# Reshaping a nanobody's grip on a Halomonas alpha/beta hydrolase

The target is an alpha/beta family hydrolase from the bacterium Halomonas, and the sequence shown may be one domain of it. The binder is a nanobody, a single antibody domain that reaches its target mainly through three loops, CDR1, CDR2 and CDR3. Residues are numbered sequentially along each chain as shown.

Target sequence: MVEELSRWCDILTHPHGGTPWLGGKSMGGRVASLLAAREKAAGLVLCGYPFHPPRRPDRLRLAHWPDIDCPTLVVQGSRDPFGTREEVEAYSLGERACVHWLEDGDHDWKPRRRSGRTQAKLIEEGAAAIAAFMKAHRVPQ

Starting binder sequence: DVQLQASGGGSVQAGGSLRLSCVASQNVSSFGAVGWYRQVPGSQRERVALIRRNDNSYAGSVEGRFTISRDNAKNSIYLQMNNLKPEDSAVYYCRASSEDAYWGQGTQVTVSS

Here is the predicted structure of the unmutated complex.
Amino acid sequence: MVEELSRWCDILTHPHGGTPWLGGKSMGGRVASLLAAREKAAGLVLCGYPFHPPRRPDRLRLAHWPDIDCPTLVVQGSRDPFGTREEVEAYSLGERACVHWLEDGDHDWKPRRRSGRTQAKLIEEGAAAIAAFMKAHRVPQ
Amino acid sequence: DVQLQASGGGSVQAGGSLRLSCVASQNVSSFGAVGWYRQVPGSQRERVALIRRNDNSYAGSVEGRFTISRDNAKNSIYLQMNNLKPEDSAVYYCRASSEDAYWGQGTQVTVSS
């Protein structure tokens, strides 16, 4: 699980006989979100979503998000230059989307040394958030 | 640059029907999603109906009364609205999207009691 998450999941799971969960890291997550906007998905997990290019907060990558109709989790470092906590908390992401913030993490979920946190701990926190989210939104048989 | 031209709005008595049309300047089949939204003054736009590759979806308040459809040959998106209620009064906007999104100019629907 940890090693699989460190590769930044592209497609998280194919429930037996069911609609898949989609996801990915950074631009792979953007591709997954575009697919979820055009096809039915059981859920969407985005690790370090690139809301905008660094230093270009006017170039938002959210135009397709209203077409996503599945539970959506963003796991984001609070200092991610593609979308910081302060920026993203002002966005309107829809009622089915939520963000789990990895405190002091950058785009790679790497915290600064002075934070007292490690990347390994943030990855563990992200993995736990993803597991809990998928459990909470599992489609009943 | 994609243009969407919405039409078909108007005034109707409660219980009546209207059909909205939206004509695109490009192939509607090239979009990943097409849909209709509505807005009452002072509120955010809300999704009414959406067509994606493998499903259609509707807001709970309109399900069973509204039907979205697409005619690729006419580059058009339709919203058939039956059993209209006063709370359906709004400006209706068509939308088409893939990586970018495009909106129609809106068409007013007014439903009288």

No laboratory affinity measurement supports what follows: structures and outcomes alike are computed.

How does the starting design sit? In the model it covers a patch of helix and loop on the target. From CDR2, binder Arg52 hydrogen-bonds to the backbone of target Ala36 and Asp67, Leu50 rests on Asp67, and Arg53 pairs with Glu39 while lying close to the like-charged Arg38. From CDR3, Arg95 forms a salt bridge with target Asp67, Ser97 hydrogen-bonds to the same residue, and Glu99 lies against Leu34. CDR1 adds Ala33, also against Asp67, and framework Arg47 pairs with target Asp69.

Each trial changes the running best, and its substitutions are kept only if the prediction improves.

## Trial 1: Glu99 and Asp100 in CDR3

Does p.Glu99Asp + p.Asp100Asn make this binder a better binder?

No, a worse one, by prediction, so neither substitution is kept. Binder Glu99 packs against target Leu34, while Asp100 only grazes Ala63. With both changed, the model no longer gives a reliable pose. Aspartate keeps the charge of glutamate but is shorter, so lost reach at 99 may contribute; the pair cannot be separated.

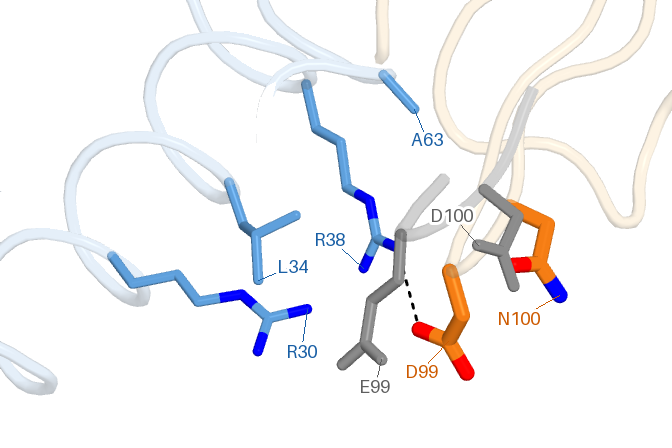
Close-up of p.Glu99Asp and p.Asp100Asn, with the old side chains gray, the new ones orange and target residues Arg30, Leu34, Arg38 and Ala63 blue. Throughout, dashed lines are the polar contacts of just the one model drawn; only those that persist from model to model count as bonds in the text.

## Trial 2: Arg52 and Ser57 in CDR2

Classify the effect of p.Arg52Asn + p.Ser57Asn on interface affinity: enhancing, neutral, or detrimental?

Detrimental, and strongly so, in the prediction; the running best stands. Binder Arg52 bonds to the backbone of target Ala36 and Asp67 and lies on Arg38, while Ser57 makes only slight contact with Asp69. The variant has no dependable pose. Asparagine is shorter than arginine and uncharged, so it probably cannot replace Arg52's contacts, though the change at 57 may also matter.

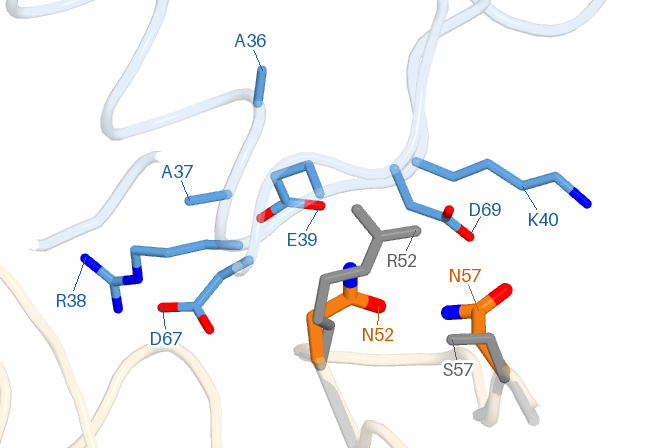
Close-up of p.Arg52Asn and p.Ser57Asn near target residues Ala36, Arg38, Asp67 and Asp69.

## Trial 3: Arg53 and Asn56 in CDR2

Is the p.Arg53Ile + p.Asn56Ser variant predicted to bind the target more strongly?

Yes, it appears to bind more strongly, and both substitutions join the running best. Binder Arg53 has a salt bridge with target Glu39 but sits near Arg38, another positive charge. Ile53 gives up the salt bridge, keeps the backbone-to-backbone hydrogen bond with Arg38, and packs on both Arg38 and Glu39. Relief from the like charge is a plausible reason. Residue 56 has no steady target contact before or after.

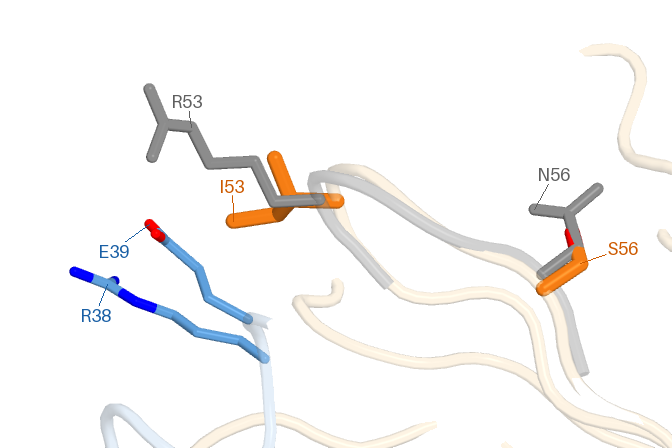
Close-up of p.Arg53Ile and p.Asn56Ser beside target residues Arg38 and Glu39.

## Trial 4: Ile53 in CDR2 and Arg95 in CDR3

Does p.Ile53Val + p.Arg95Lys weaken or strengthen binding to the target?

Weakens it, by a wide predicted margin, so Ile53 and Arg95 stay. Binder Arg95 is a hub: it bonds to the backbone of target Ala63, packs on Pro66 and forms a salt bridge with Asp67. Ile53 packs on Arg38 and Glu39. The variant loses its confident pose. Lysine keeps the positive charge but has a different end group, which perhaps cannot serve all of Arg95's partners; the trial does not isolate it from Val53.

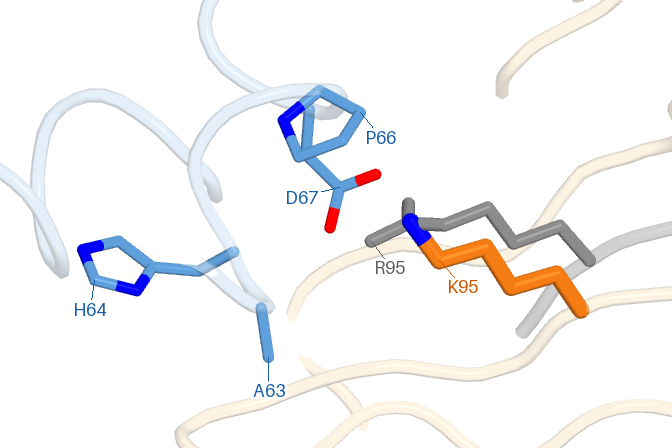
Close-up of p.Arg95Lys with target residues Ala63, His64, Pro66 and Asp67.

## Trial 5: Ser57 in CDR2 and Asp100 in CDR3

What happens to binding of the target when the binder carries p.Ser57Ile + p.Asp100Glu?

Binding probably improves, and both substitutions are carried forward. In the running best, binder Ser57 hydrogen-bonds to target Asp69; Ile57 exchanges that bond for packing against the same residue. At 100, glutamate grazes Ala63 much as aspartate did. The larger side chain at 57 may offer more contact surface, but the gain belongs to the pair.

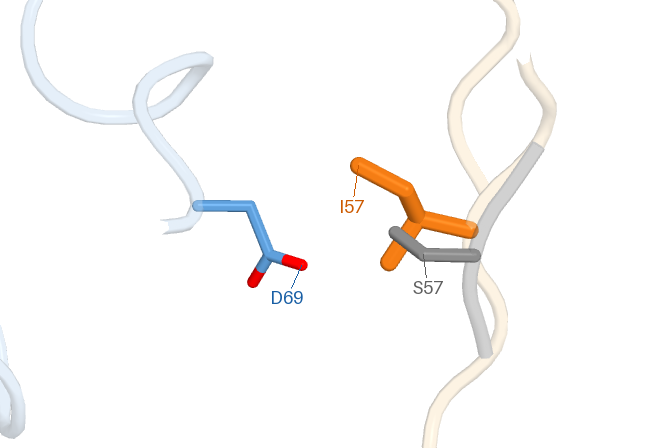
Close-up of p.Ser57Ile beside target residue Asp69.

## Trial 6: Ala33 in CDR1 and Asn54 in CDR2

Does p.Ala33Lys + p.Asn54Trp disrupt the binder's association with the target?

Yes, association is disrupted, severely according to the model, and neither substitution is kept. Binder Ala33 is a small residue resting on target Asp67, and Asn54 lightly touches Arg38 and Glu39. With lysine and tryptophan there, no credible pose emerges. Lysine's charge is opposite to that of Asp67, so charge alone does not explain the loss; the added bulk at both positions may be hard to fit.

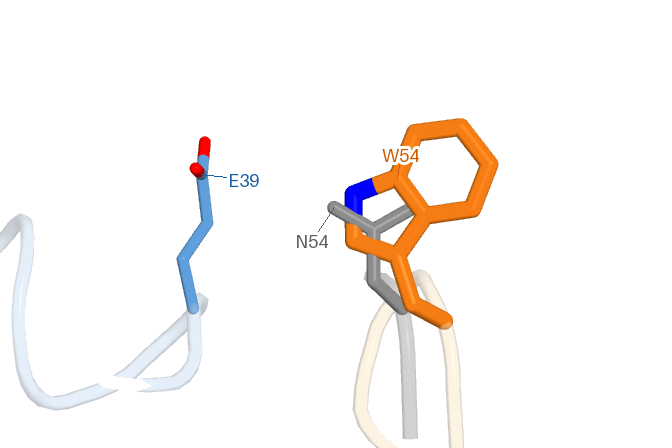
Close-up of p.Asn54Trp near target residue Glu39, with the variant laid onto the earlier design's pose.

## Trial 7: Leu50 and Ile57 in CDR2, Ser98 in CDR3

Does p.Leu50Pro + p.Ile57Val + p.Ser98Asp make this binder a better binder?

No, a much worse one is predicted, and the running best is unchanged. Binder Leu50 packs on target Asp67, Ile57 packs on Asp69, and Ser98 skims Leu34 and His64. The triple variant yields no pose worth trusting. Proline is rigid and may disturb the loop at 50, while valine is only a little smaller than isoleucine. The three effects remain entangled.

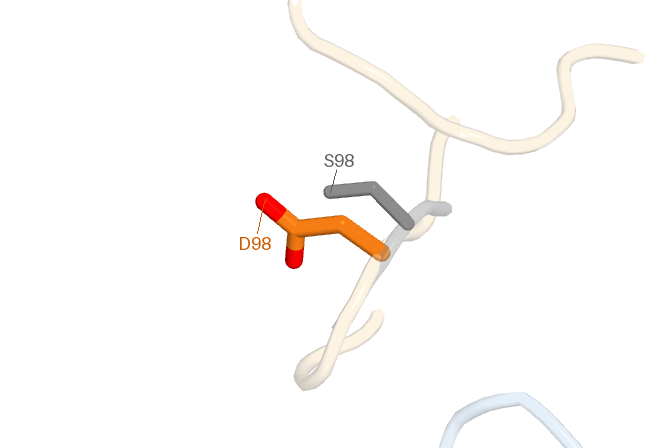
Close-up of p.Ser98Asp, with no target residue close enough to be drawn.

## Trial 8: Val28 and Gly32 in CDR1

Classify the effect of p.Val28Ile + p.Gly32Ser on interface affinity: enhancing, neutral, or detrimental?

Neutral, by prediction, so the running best keeps Val28 and Gly32. Residue 28 lacks a steady target contact either way. Ser32 packs on target Arg38, which Gly32 only brushes, and framework residues Tyr37 and Arg47 pick up extra contacts with Pro66 and Ile68. These additions bring no predicted gain, and the contacts do not say why.

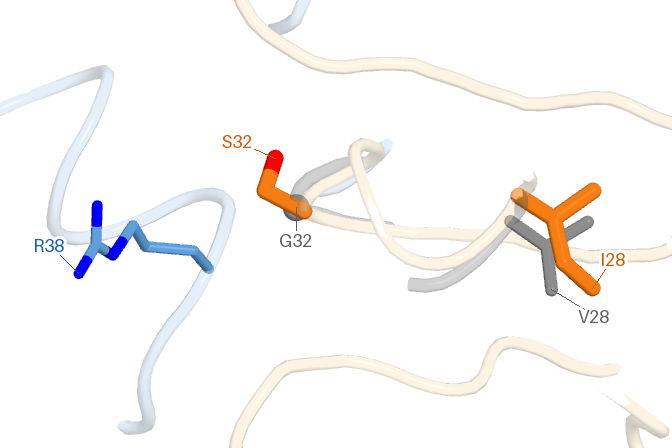
Close-up of p.Gly32Ser and p.Val28Ile near target residue Arg38.

## Trial 9: Gly32 in CDR1, Ile53 and Asn54 in CDR2

Is the p.Gly32Asn + p.Ile53Val + p.Asn54Asp variant predicted to bind the target more strongly?

Yes, it appears to bind more strongly, and all three substitutions enter the running best. Binder Asn32 packs on target Arg38, and Val53 preserves the contacts of Ile53. Asp54 packs on Glu39 and Lys40 and hydrogen-bonds to the backbone of Lys40, while neighboring Asp55 also comes to rest on Lys40. Attraction between aspartate and lysine may outweigh the nearby like charge of Glu39, but the gain cannot be divided among the three.

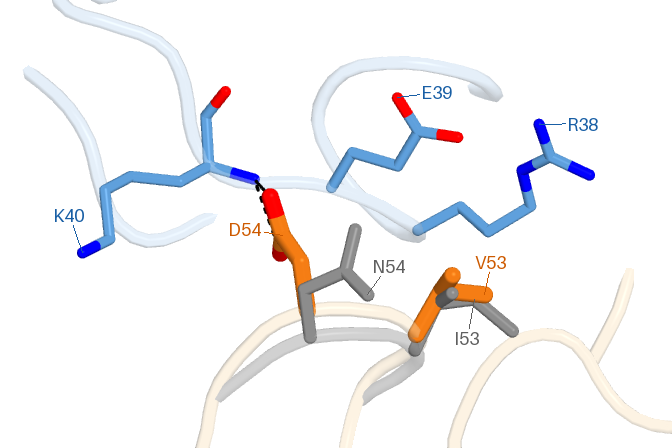
Close-up of p.Asn54Asp and p.Ile53Val with target residues Arg38, Glu39 and Lys40.

## Trial 10: Asn32 in CDR1, Leu50 and Arg52 in CDR2

Does p.Asn32Ser + p.Leu50Tyr + p.Arg52His weaken or strengthen binding to the target?

Weakens it, heavily, in the prediction, and nothing is kept. Binder Asn32 packs on target Arg38, Leu50 on Asp67, and Arg52 anchors to the backbone of Ala36 and Asp67. The variant's pose cannot be relied on. Histidine is shorter than arginine and tyrosine is bulkier than leucine, so either could upset this part of the interface.

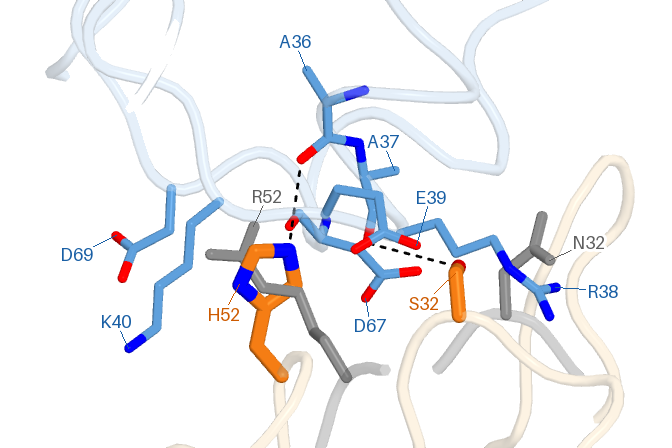
Close-up of p.Arg52His and p.Asn32Ser near target residues Ala36, Arg38 and Asp67.

## Trial 11: Leu50 in CDR2 and Ser97 in CDR3

What happens to binding of the target when the binder carries p.Leu50Thr + p.Ser97Tyr?

Binding probably deteriorates, and by a lot, so the running best holds. Thr50 merely brushes target Asp67, where Leu50 packs. Tyr97 packs on Ala63 and His64 but gives up Ser97's hydrogen bond to Asp67. Contacts from binder residues 53, 54 and 55 to Glu39 and Lys40 thin out too. The new aromatic contact seemingly does not repay these combined losses.

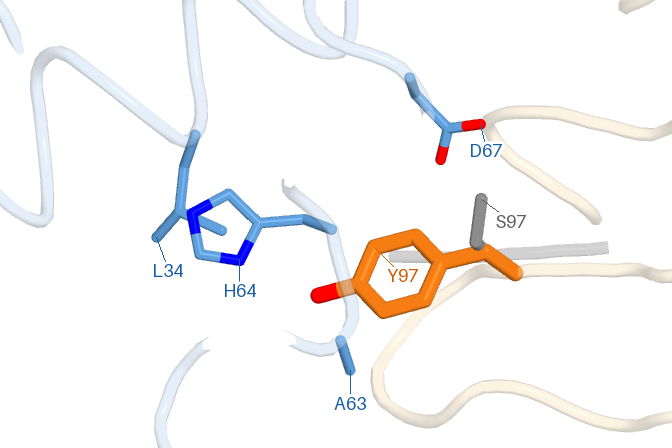
Close-up of p.Ser97Tyr with target residues Leu34, Ala63, His64 and Asp67.

## Trial 12: Ser97 and Glu99 in CDR3

Does p.Ser97Gly + p.Glu99Asp disrupt the binder's association with the target?

Yes, association is disrupted, with a large predicted loss, and both substitutions are dropped. Gly97 has no side chain to keep the hydrogen bond with target Asp67. In the running best, binder Glu99 forms a salt bridge with Arg30 and packs on Leu34; the shorter Asp99 loses the salt bridge and only skims Leu34. New framework contacts to Pro66 and Asp69 do not appear to compensate.

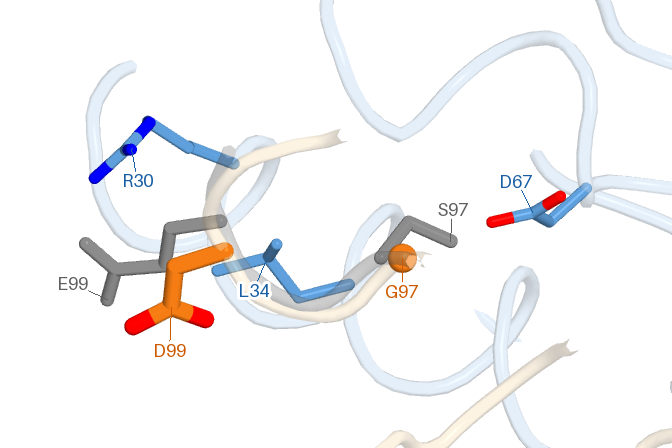
Close-up of p.Glu99Asp and p.Ser97Gly near target residues Arg30, Leu34 and Asp67.

## Trial 13: Asp54 and Asp55 in CDR2, Ser98 in CDR3

Does p.Asp54Asn + p.Asp55Pro + p.Ser98Val make this binder a better binder?

No, a far worse one, the model suggests, and the running best remains. Asn54 gains a backbone-to-backbone hydrogen bond with target Arg38 but loses Asp54's contacts with Glu39 and Lys40. Pro55 has no steady contact, whereas Asp55 packs on Lys40. Val98 touches the target as lightly as Ser98 did. Removing two negative charges near Lys40 may contribute, with no single substitution isolated.

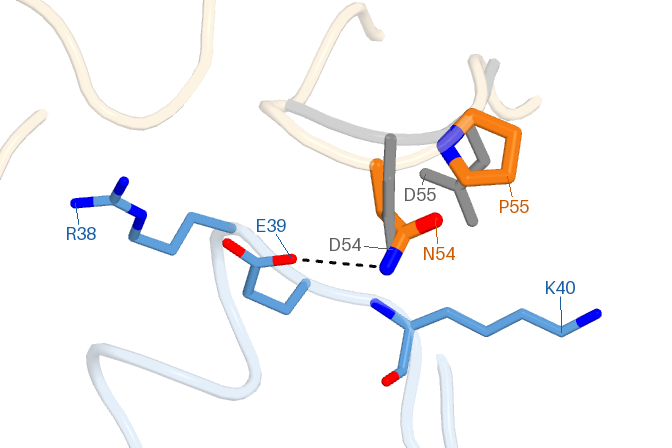
Close-up of p.Asp54Asn and p.Asp55Pro beside target residues Arg38, Glu39 and Lys40.

## Trial 14: Arg95 and Glu99 in CDR3

Classify the effect of p.Arg95Gln + p.Glu99Lys on interface affinity: enhancing, neutral, or detrimental?

Detrimental, to a large predicted degree, and neither substitution is kept. Binder Arg95 forms a salt bridge with target Asp67, and Glu99 forms one with Arg30. Glutamine is neutral, and lysine would bring a positive charge toward Arg30. Loss of charge pairing is a likely factor, although the model offers no confident pose in which to see the new contacts.

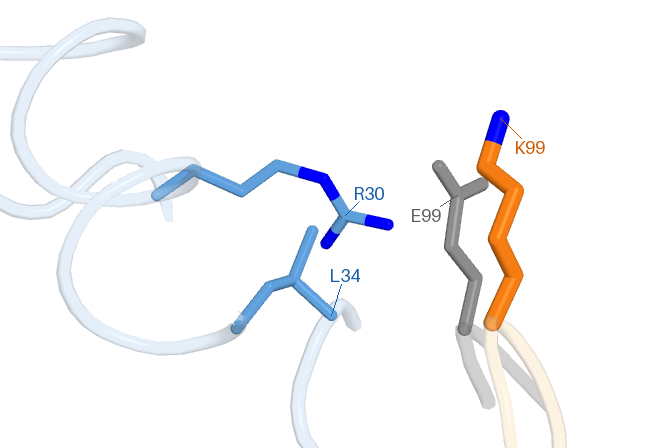
Close-up of p.Glu99Lys near target residues Arg30 and Leu34, with the variant laid onto the earlier design's pose.

## Trial 15: Asp55 in CDR2 and Ser98 in CDR3

Is the p.Asp55Ser + p.Ser98Phe variant predicted to bind the target more strongly?

No, it appears to bind more weakly, so Asp55 and Ser98 stay. Ser55 still packs on target Lys40, but without aspartate's negative charge, which may matter beside a lysine. Phe98 touches Leu34 and His64 no more firmly than Ser98. Val53 also loses its packing on Glu39. The contacts explain this result only in part.

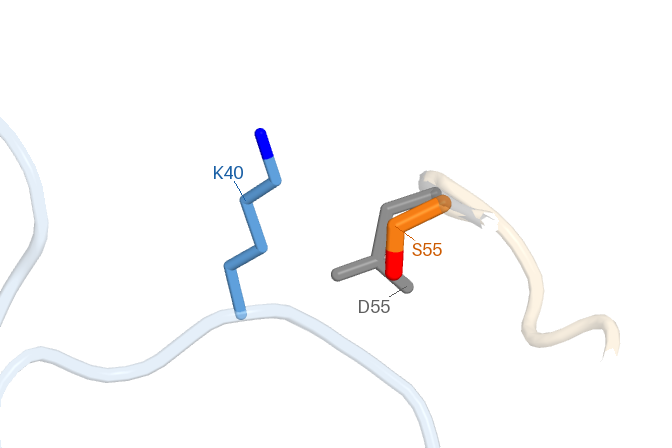
Close-up of p.Asp55Ser beside target residue Lys40.

## Trial 16: Asn32 in CDR1, Val53 in CDR2, Ser97 in CDR3

Does p.Asn32Ser + p.Val53Arg + p.Ser97Leu weaken or strengthen binding to the target?

Weakens it, markedly, by prediction, and the running best is unchanged. Ser32 still packs on target Arg38. Arg53 gains a salt bridge with Glu39, yet Asp54 loses its packing on Glu39 and Lys40. Leu97 packs on His64 and Asp67 but cannot make Ser97's side-chain hydrogen bond to Asp67. Losing that polar contact is a plausible part of the cost, shared among three substitutions.

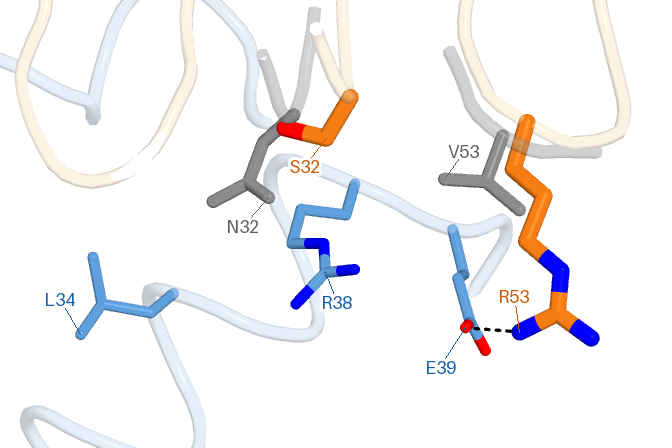
Close-up of p.Val53Arg and p.Asn32Ser with target residues Leu34, Arg38 and Glu39.

## Trial 17: Glu99 and Glu100 in CDR3

What happens to binding of the target when the binder carries p.Glu99Phe + p.Glu100Phe?

Binding probably deteriorates, again by a large margin, and both glutamates remain. Phe99 packs on target Arg30 and Leu34, so contact survives, but the salt bridge with Arg30 is gone. Phe100 loses even the light touch on Ala63. An uncharged ring probably makes a poorer partner for Arg30 than glutamate does, though Phe100 may share the blame.

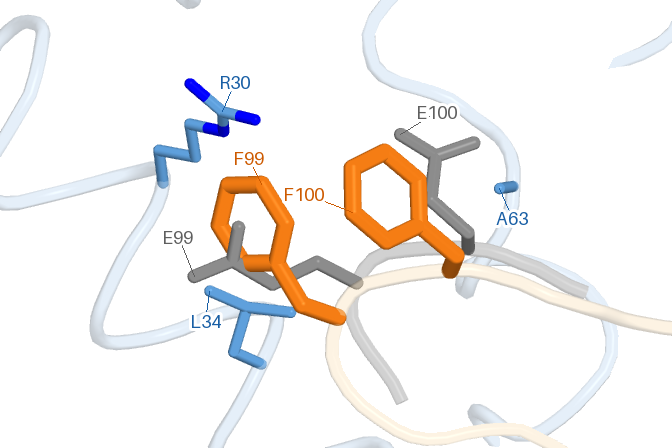
Close-up of p.Glu99Phe and p.Glu100Phe near target residues Arg30, Leu34 and Ala63.

## Trial 18: Asp54 and Ile57 in CDR2

Does p.Asp54Asn + p.Ile57Val disrupt the binder's association with the target?

No, association is predicted to be essentially unaffected, and the running best keeps Asp54 and Ile57. Asn54 only grazes target Arg38 and Glu39, and the contacts of binder residues 54 and 55 with Lys40 disappear. Val57 packs on Asp69 just as Ile57 does. Why losing the Lys40 contacts costs so little here is not clear from the structure.

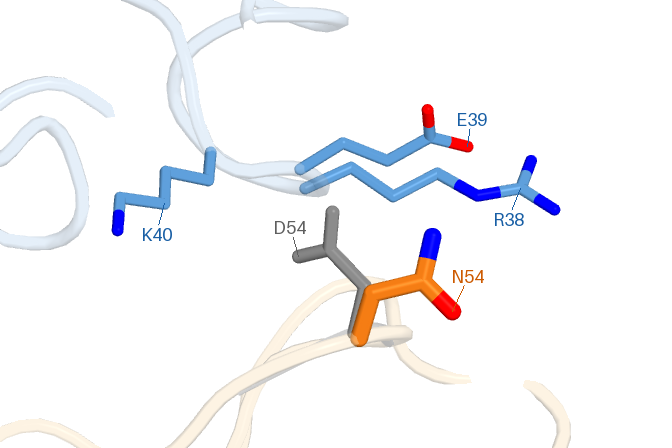
Close-up of p.Asp54Asn with target residues Arg38, Glu39 and Lys40.

## Which design comes out ahead?

The overall best is the running best set in trial 9. It carries p.Gly32Asn, p.Arg53Val, p.Asn54Asp, p.Asn56Ser, p.Ser57Ile and p.Asp100Glu relative to the start, and is predicted to bind far more strongly, with a confident modelled interface.

Final binder sequence: DVQLQASGGGSVQAGGSLRLSCVASQNVSSFNAVGWYRQVPGSQRERVALIRVDDSIYAGSVEGRFTISRDNAKNSIYLQMNNLKPEDSAVYYCRASSEEAYWGQGTQVTVSS

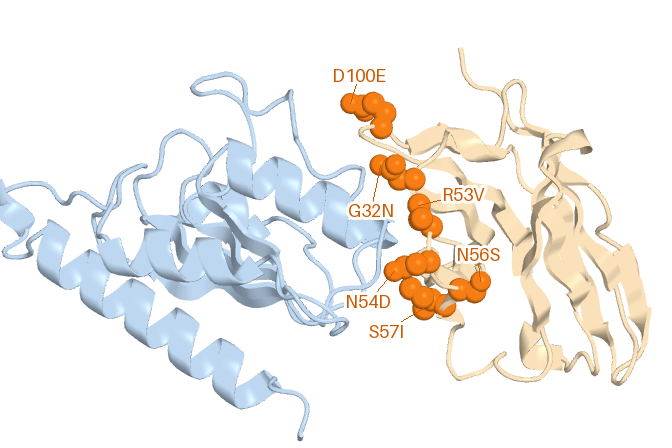
The whole final complex, with the target pale blue, the binder pale orange and the side chains that differ from the start shown as orange spheres.

## What does this target want from a binder?

The predictions favor keeping a polar and charged core. Binder Arg95 serves target Ala63, Pro66 and Asp67, and neither lysine nor glutamine appears in a successful variant. Arg52 reaches the backbone of Ala36 and Asp67; asparagine and histidine both occur in heavy losses. Ser97 seems best left small and able to hydrogen-bond to Asp67, since glycine, tyrosine and leucine all accompany large losses. At 99, glutamate suits Arg30 and Leu34 better than anything tried: a shorter acid, a positive charge and an aromatic ring all fall in losing combinations. Each of these substitutions came with others, so the pattern is suggestive, not proof.

Around that core, modest nonpolar side chains fare well. Leu50 rests on Asp67, and its replacements by proline, tyrosine and threonine all sit in losing sets. At 53, isoleucine or valine beside Arg38 and Glu39 looks preferable to arginine, despite arginine's salt bridge. At 57, isoleucine and valine both pack on Asp69 and look interchangeable.

The edges are less certain. Asn32 belongs to the best design, but its separate value is unknown. Asp54 and Asp55 can meet Lys40, yet asparagine at 54 is tolerated in one pairing, so that contact looks helpful at most. The changes to avoid first are bulk at 33 and 54, loss of charge at 95 or 99, and trading Ser97's hydrogen bond for surface contact. More contacts alone do not guarantee a better prediction.